User: The target is a phage tail protein from Desulfobulbales, possibly a single domain: MNPRFVLGANSLQFTRGIRYPVSRPVEKIQVIDRTGGGSLQVEDLGTTIKTFPIVFRGLPLADYQALKTWHNTICNGAANPFTYYDEEGNAHTVRLLTTKIDFPETSYHRFAGELLLEVVG

The starting minibinder is: SPDENSPEVKKANFMLRLNNLQVKYDGPDSPEAKKLLAEAEKALEEGASEKEYDELLSRLEAFFEANAQ

Folding the sequences together gives this model.
């Protein structure tokens, strides 16, 4: 399925899908230290960070304009969380961490770039 | 969350709904389709009331449903 963003009455449906390879990084925030005896000490801060990097290689002009409108007016950069529907149709509450939408036009009316979404909570 | 009553959010909502309709349309490229899309583009450039945006979207939806393959 192509990506979809939803916030209240607003939705954006992309006409292009995520390009392979696809990744779903998960990170634990931990402090890892080595004692004077050489053993590891791990302080687990209890936070798991899940992100969705979205890569576009040929985003159509209409999708790119809609994405800029989403960023500037709907989610206001990272300020307003929204629902992201992934390629499997699963819903995630996310923030858009990509604060500048400036994708190069790699061919006539086709744009390449990346978004980074972080799962909220 | 965005202020749904602001003119900027209403315009953005119209643009997003227009884009979503165009994504789903798989019928022929016709003079009438071009005319309706030009009216929508003009409304985006000049600004319009929410009622005007809704009327344009309704006309586009009806046209696309009637002309879908």
């Amino acid at each position: 399925m192509n990506p979809r963003f939803v916030l209240g009455a607003n939705s954006l449906q992309f006409t292009r899908g995520i390009r392979y390879p696809v990744s779903r990084p998960v990170e634990k925030i931990q402090v890892i230290d080595r004692t004077g005896g050489g053993s590891l000490q791990v302080e687990d801060l209890g936070t798991t960070i899940k992100t969705f990097p979205i890569v576009f290689r040929g985003l159509p002009l209409a999708d790119y304009q809609a994405l800029k409108t989403w960023h500037n007016t709907i989610c206001n950069g990272a300020a307003n969380p929204f629902t992201y529907y992934d390629e499997e149709g699963n819903a995630h509450t996310v923030r858009l961490l990509t604060t500048k939408i400036d994708f190069p036009e790699t061919s006539y009316h086709r744009f390449a770039g990346e978004l980074l979404l972080e799962v909220v909570g | 969350s965005p202020d749904e009553n602001s003119p900027e959010v209403k315009k953005a909502n119209f643009m997003l709904r227009l884009n979503n309709l165009q994504v789903k349309y798989d019928g022929p490229d016709s003079p009438e389709a071009k005319k309706l899309l030009a009216e929508a583009e003009k409304a985006l450039e000049e600004g319009a009331s929410e009622k005007e945006y809704d009327e344009l979207l309704s006309r586009l939806e009806a046209f696309f449903e009637a002309n879908a393959q």

Where do they meet?

Model: The binder's first helix lies against a target helix carrying Ala66, Trp70 and Ile74, and hydrogen-bonds along the neighbouring stretch from Ala9 to Gln13. Its N-terminal loop reaches target Leu7 and Asn80. All structures and binding effects here, however plausible, are computed rather than measured.

User: Binder Asn19 only brushes target Gln13, Ala62, Asp63 and Ala66. Say we introduce Asn19Tyr. Gain, loss, or no real change in binding?

Model: A predicted gain, so this becomes the working design, the base for further mutation. Tyr19 packs against target Leu12, Ala62, Asp63 and Ala66, and hydrogen-bonds to Asp63 and the Gln13 backbone. The ring probably fills space that asparagine leaves open.

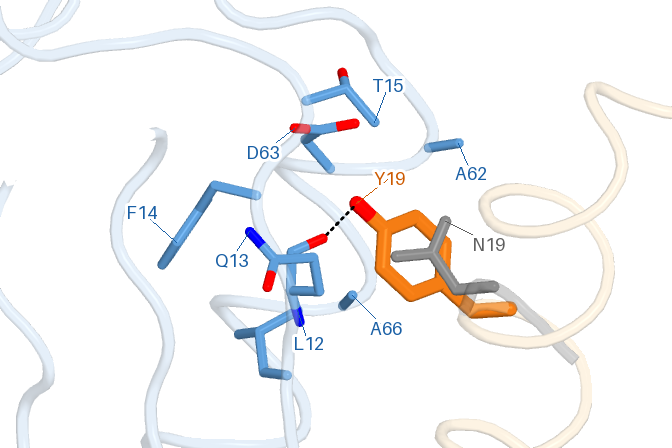
Asn19Tyr near target Leu12, Gln13 and Asp63, with the old side chain gray, the new one orange and target residues blue. Here and below, any dashes link polar atoms that lie close in one sampled model; the text goes by what most predictions agree on, which may be fewer bonds.

User: Binder Pro2 rests on target Leu7 and Asn80, and binder Val23 on target Thr15. Is Pro2Leu with Val23Ala likely to strengthen binding?

Model: Yes, likely, and both are kept. Leu2 lies against target Leu7 and Ile74, while Ala23 only grazes Thr15. Leucine may suit that hydrophobic patch better, though neither mutation is tested alone.

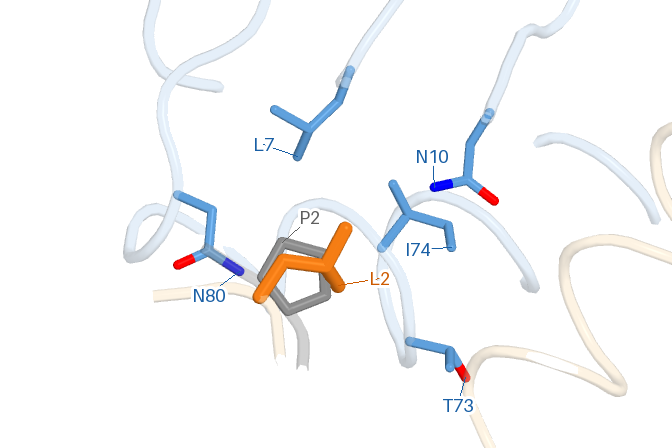
Pro2Leu near target Leu7, Ile74 and Asn80.

User: Binder Ala12 sits on target Thr73 and Ile74, and binder Asn13 hydrogen-bonds to target Asn10 and the Ala9 backbone. What does Ala12Gly with Asn13Asp do to binding?

Model: It greatly weakens predicted binding, leaving no reliable placement for the binder. Glycine may loosen the helix, and aspartate cannot donate hydrogen bonds as asparagine does.

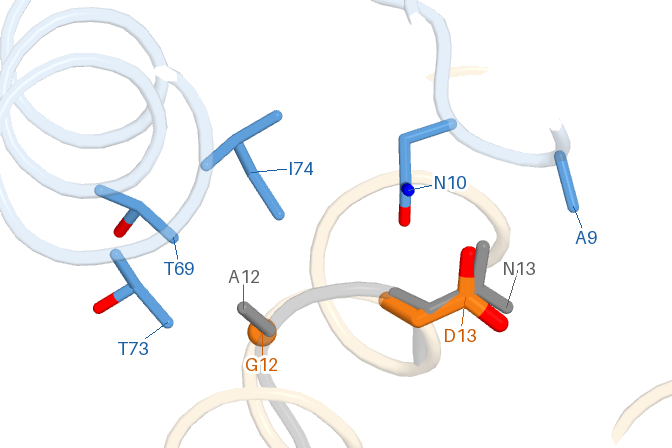
Ala12Gly and Asn13Asp laid onto the earlier pose, near target Ala9, Asn10 and Thr73.

User: The backbone of binder Ser1 hydrogen-bonds to target Asn80, and binder Asn13 still holds Ala9 and Asn10. Does Ser1Arg with Asn13Ile weaken the interaction?

Model: Yes, sharply, in the prediction. The complex is too uncertain to read contacts from. Losing the Asn13 amide is a plausible cause, but the arginine could contribute.

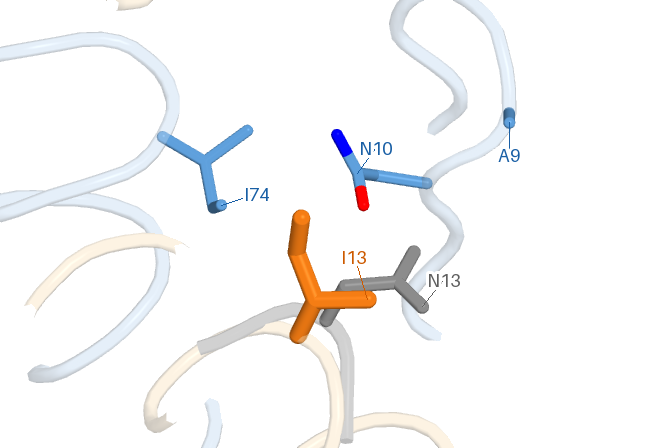
Asn13Ile near target Ala9, Asn10 and Ile74.

User: Binder Val9 skims target Thr73 and Ile74. Would the Val9Leu variant be preferred over the working design?

Model: No, the working design is predicted to bind far better, and the variant has no dependable docking. Despite its light contact, this position may lack room for a longer side chain.

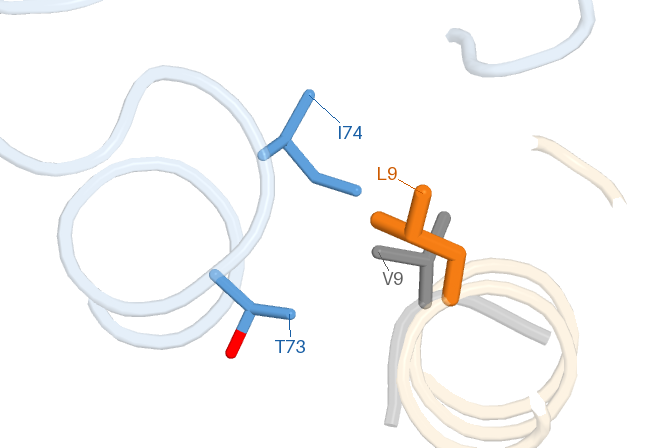
Val9Leu beside target Thr73 and Ile74.

User: Binder Ala23 just reaches target Thr15. Following Ala23Leu, how does binding compare with the working design?

Model: It is predicted to be worse. Leu23 does pack against Thr15, but binder Leu16 loses target Leu12, and binder Asn20 loses its hydrogen bond to the target Gln13 backbone. The bulk may nudge the helix out of position.

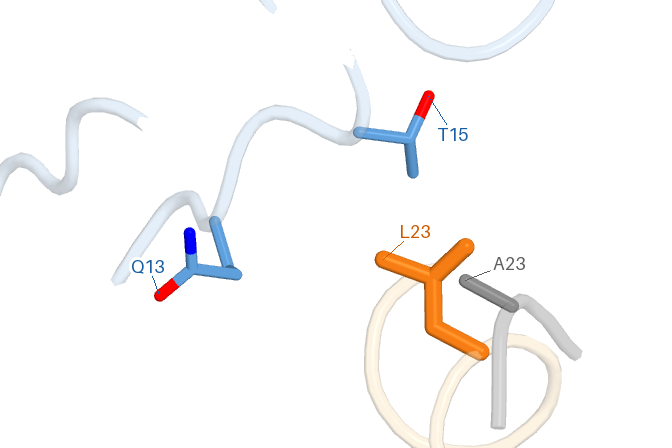
Ala23Leu beside target Gln13 and Thr15.

User: Binder Leu16 nestles among target Leu12, Ala66, Trp70 and Ile74, while Leu44, in the binder's second helix, makes no lasting contact. With Leu16Ile and Leu44Gly, is it gain, loss, or no real change?

Model: A computed gain, and both carry forward. Ile16 keeps those partners and adds target Thr69. Binder Glu4 gains a hydrogen bond to the target Ala9 backbone, and binder Asn13 packs against Asn10. Binder Tyr19 picks up target Gln65 but gives up Leu12 and its hydrogen bonds. Isoleucine's shape may reseat the helix, although its effect cannot be separated from that of Gly44.

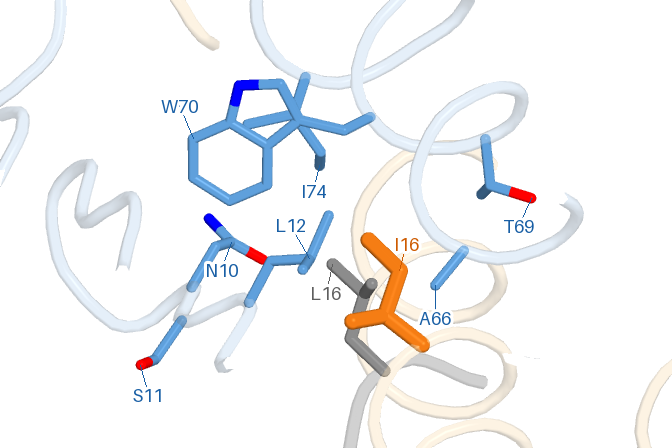
Leu16Ile among target Leu12, Ala66, Thr69 and Trp70.

User: Binder Glu4 now bonds to the target Ala9 backbone, and binder Val9 grazes target Asn10, Thr73 and Ile74. Is Glu4Met with Val9Leu likely to strengthen binding?

Model: No, it probably weakens it greatly, and no trustworthy bound arrangement emerges. Val9Leu was very damaging alone and may suffice here, so this step says little about methionine.

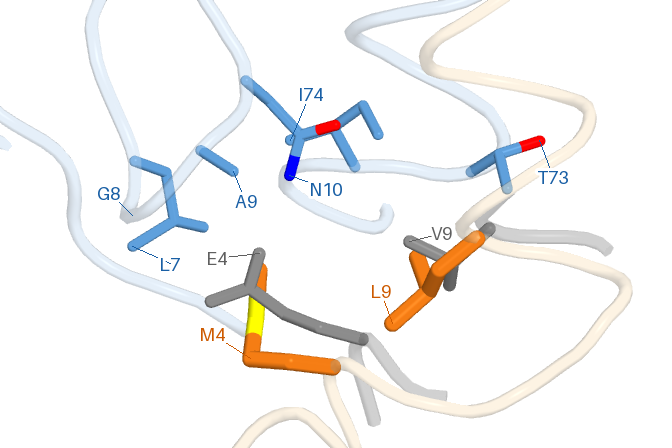
Glu4Met and Val9Leu near target Ala9, Asn10 and Ile74.

User: Binder Glu8 by now hardly meets target Thr73, and Pro28, in a binder loop, has no stable target partner. What does Glu8Lys with Pro28Val do?

Model: It strengthens predicted binding, and both join the working design. Lys8 lies against Thr73, and binder Asp26 forms a salt bridge with target Arg110. Lysine's long chain may supply packing, or removing proline may let the loop approach the arginine.

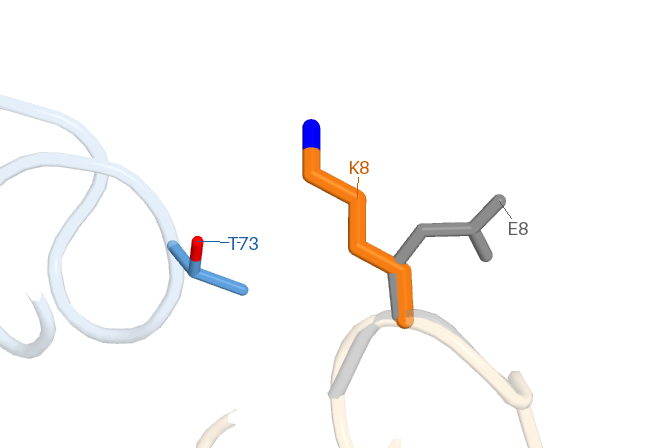
Glu8Lys beside target Thr73.

User: Given that salt bridge from binder Asp26 to target Arg110, does Asp26Glu weaken the interaction?

Model: No, the modelled interaction tightens, and Glu26 stays. The bridge persists with no new partner, so the extra methylene probably lets the charges meet more comfortably.

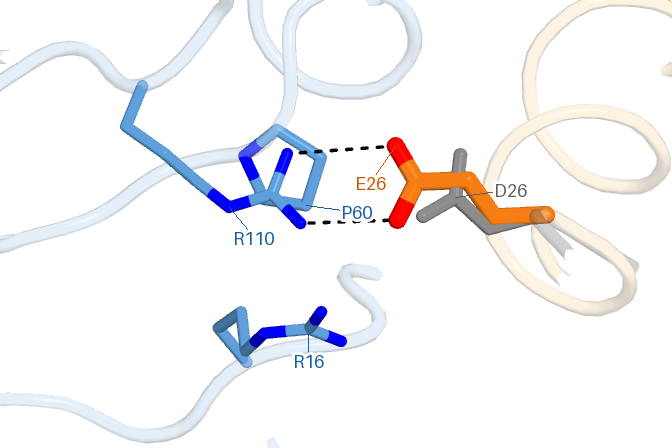
Asp26Glu near target Arg16, Pro60 and Arg110.

User: Binder Glu26 now pairs with target Arg110. Would Glu26Asn be preferred?

Model: No, the working design is expected to bind better. Asn26 scarcely reaches Arg110. Shorter and uncharged, it gives up the salt bridge, which likely explains the loss.

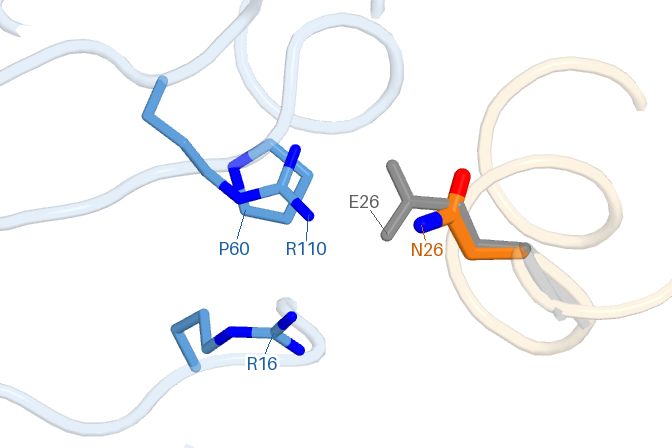
Glu26Asn near target Arg16, Pro60 and Arg110.

User: Binder Ala12 rests on target Thr73, and binder Asn13 bonds to target Ala9 and Asn10. Following Ala12Thr and Asn13Tyr, how does binding compare?

Model: It is predicted to be far worse, with the binder's position unresolved. Both side chains grow where space may be tight, and tyrosine is unlikely to reproduce the amide's hydrogen bonds.

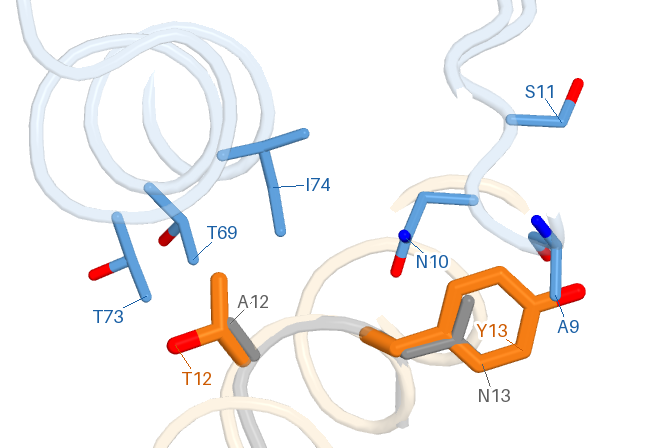
Asn13Tyr and Ala12Thr laid onto the earlier pose, near target Ala9, Asn10 and Thr73.

User: Binder Ile16 fits against target Leu12, Ala66, Thr69 and Trp70. Say we introduce Ile16Arg. Gain, loss, or no real change?

Model: A large predicted loss, with no credible complex. Arginine would put a long, charged side chain into a mostly hydrophobic pocket, probably at a steep cost in lost hydration.

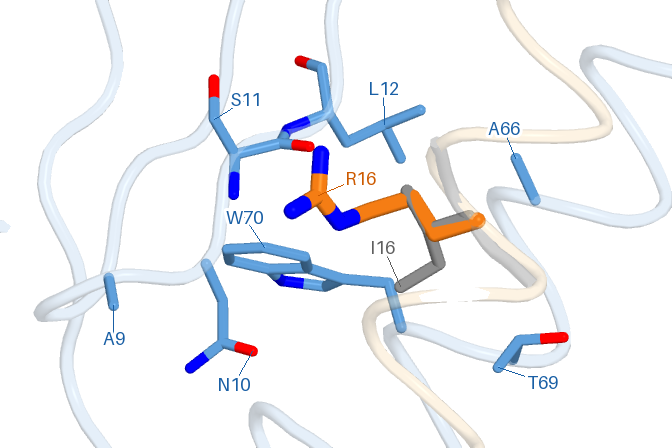
Ile16Arg laid onto the earlier pose, among target Leu12, Ala66 and Trp70.

User: Binder Leu2 covers target Leu7 and Ile74, and binder Ala12 meets target Thr73. Is Leu2Gln with Ala12Gly likely to strengthen binding?

Model: No, it probably weakens it greatly. Gln2 leaves the hydrophobic patch to hydrogen-bond with target Asn80 and the Thr73 backbone. Gly12 only skims the target helix, though binder Ile16 picks up Ile74. The new polar contacts apparently cannot make up for lost packing or a more flexible helix.

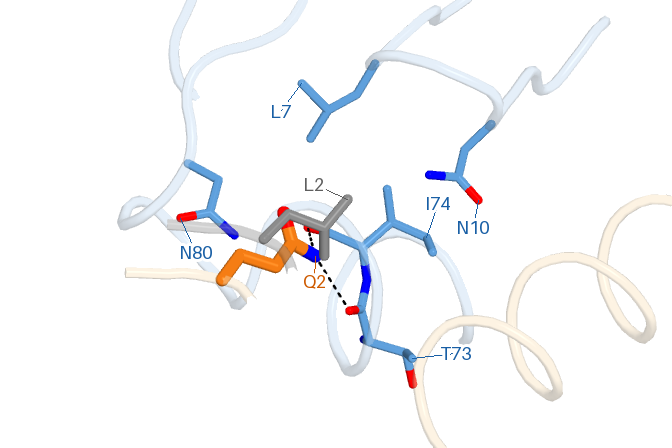
Leu2Gln near target Leu7, Thr73, Ile74 and Asn80.

User: Binder Glu4 hydrogen-bonds to target Asn10 and the Ala9 backbone, while binder Glu26 pairs with Arg110. What does Glu4Gln with Glu26Gln do?

Model: It weakens computed binding. Gln4 keeps only the Asn10 bond, and Gln26 trades the salt bridge for a hydrogen bond. As with Glu26Asn, lost charge may matter, but either mutation could be responsible.

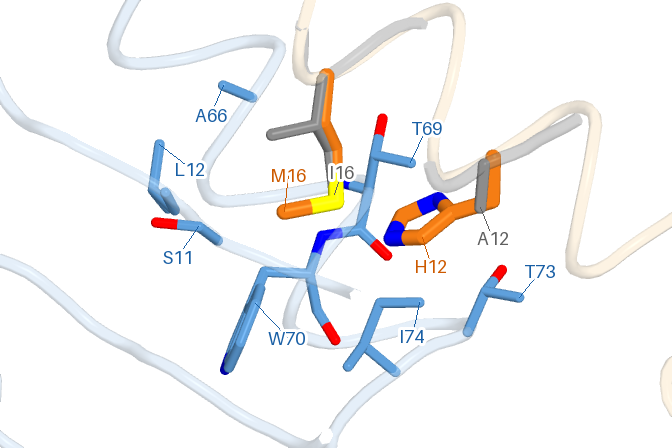
Glu4Gln near target Leu7, Ala9 and Asn10.

Model: A correction to the order: the step on Glu4Gln with Glu26Gln comes just after one combining Ala12His and Ile16Met, both made on the same working design.

User: Binder Ala12 touches target Thr73, and binder Ile16 fills the pocket by target Trp70. Does Ala12His with Ile16Met weaken the interaction?

Model: Yes, severely in the prediction, and the binder cannot be placed with confidence. Histidine may crowd the target helix, and flexible methionine may fit the pocket less well than isoleucine.

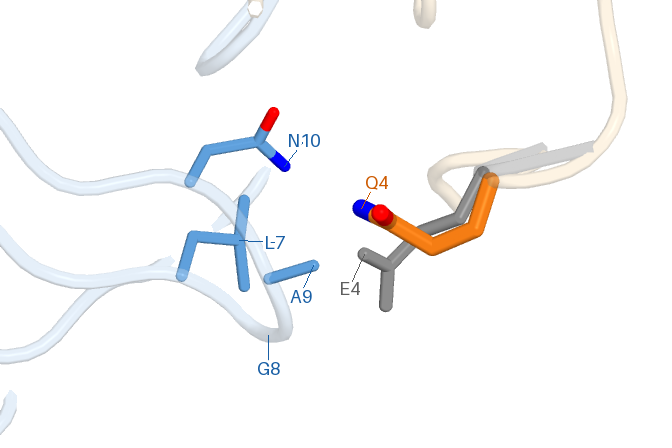
Glu4Gln beside target Gly8, Ala9 and Asn10.

User: Binder Asn13 bonds to target Ala9 and Asn10, and binder Glu26 to target Arg110. Would Asn13Asp with Glu26Asp be preferred?

Model: No, the working design is predicted to bind far better. Asp13 loses the hydrogen bonds and merely brushes target Ala9, Asn10 and Ser11, while Asp26 keeps the bridge. Aspartate at 26 was less costly earlier, so position 13 probably accounts for much of the drop.

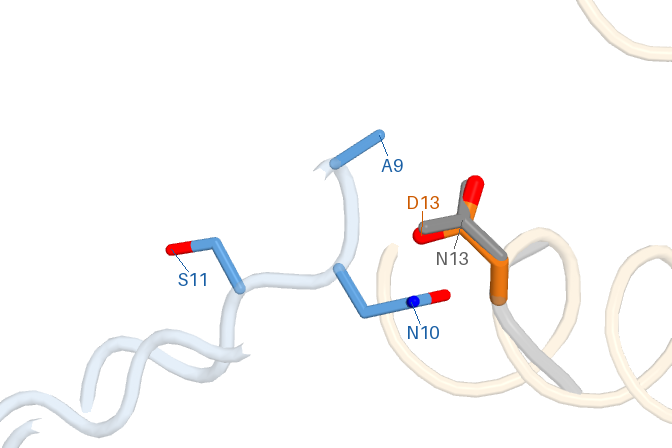
Asn13Asp beside target Ala9, Asn10 and Ser11.

User: Binder Leu2 lies on target Leu7 and Ile74, and binder Val9 grazes target Asn10, Thr73 and Ile74. Following Leu2Tyr and Val9Ala, how does binding compare?

Model: It is predicted to be far worse. Tyr2 keeps leucine's partners and hydrogen-bonds to target Asn10, while binder Ala9 brushes only Asn10. Binder Ile16 adds target Ile74, and binder Glu26 adds a salt bridge to target Arg16. These contacts do not explain the loss, though valine may be a necessary spacer.

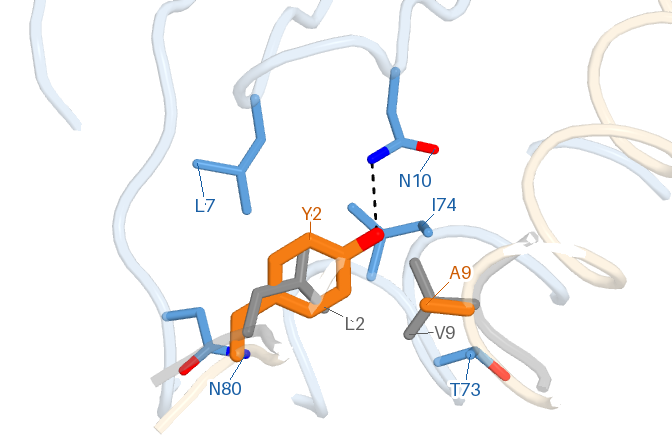
Leu2Tyr and Val9Ala near target Leu7, Asn10 and Ile74.

User: Which design comes out best, and what does this target want?

Model: The best carries Pro2Leu, Glu8Lys, Leu16Ile, Asn19Tyr, Val23Ala, Asp26Glu, Pro28Val and Leu44Gly, and is predicted to bind far better than the start, with a confidently modelled interface. Its sequence is: SLDENSPKVKKANFMIRLYNLQAKYEGVDSPEAKKLLAEAEKAGEEGASEKEYDELLSRLEAFFEANAQ

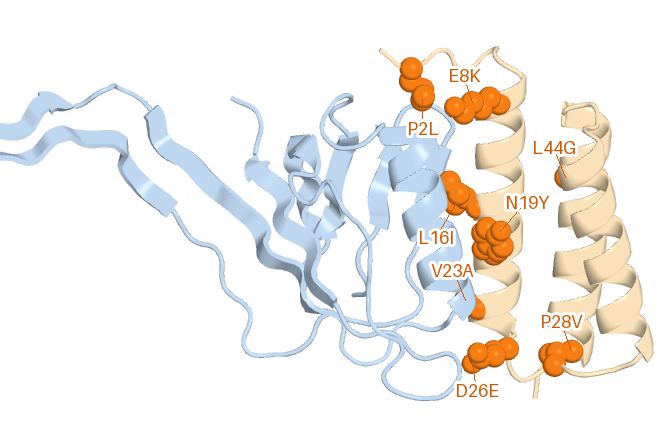
The final complex, with the target pale blue, the binder pale orange and side chains that differ from the start as orange spheres.

The predictions favor a hydrophobic centre, with binder Ile16 against target Leu12, Ala66, Thr69 and Trp70, and the ring of binder Tyr19 on Ala62, Gln65 and Ala66. Alongside, the amides of binder Asn13 and Asn20 hydrogen-bond to the target backbone.

At the edges, they favor binder Leu2 on target Leu7 and Ile74, Glu4 by target Ala9 and Asn10, and Lys8 on target Thr73, although that evidence comes from paired mutations. Single mutations support a negative charge at binder position 26, preferably glutamate, facing target Arg110.

They also favor keeping binder Val9, Ala12 and Ala23. The changes to avoid are leucine at 9 or 23, arginine at 16 and a neutral amide at 26. Every variant replacing Ala12 or Asn13 is predicted to bind far worse, though always with another mutation present.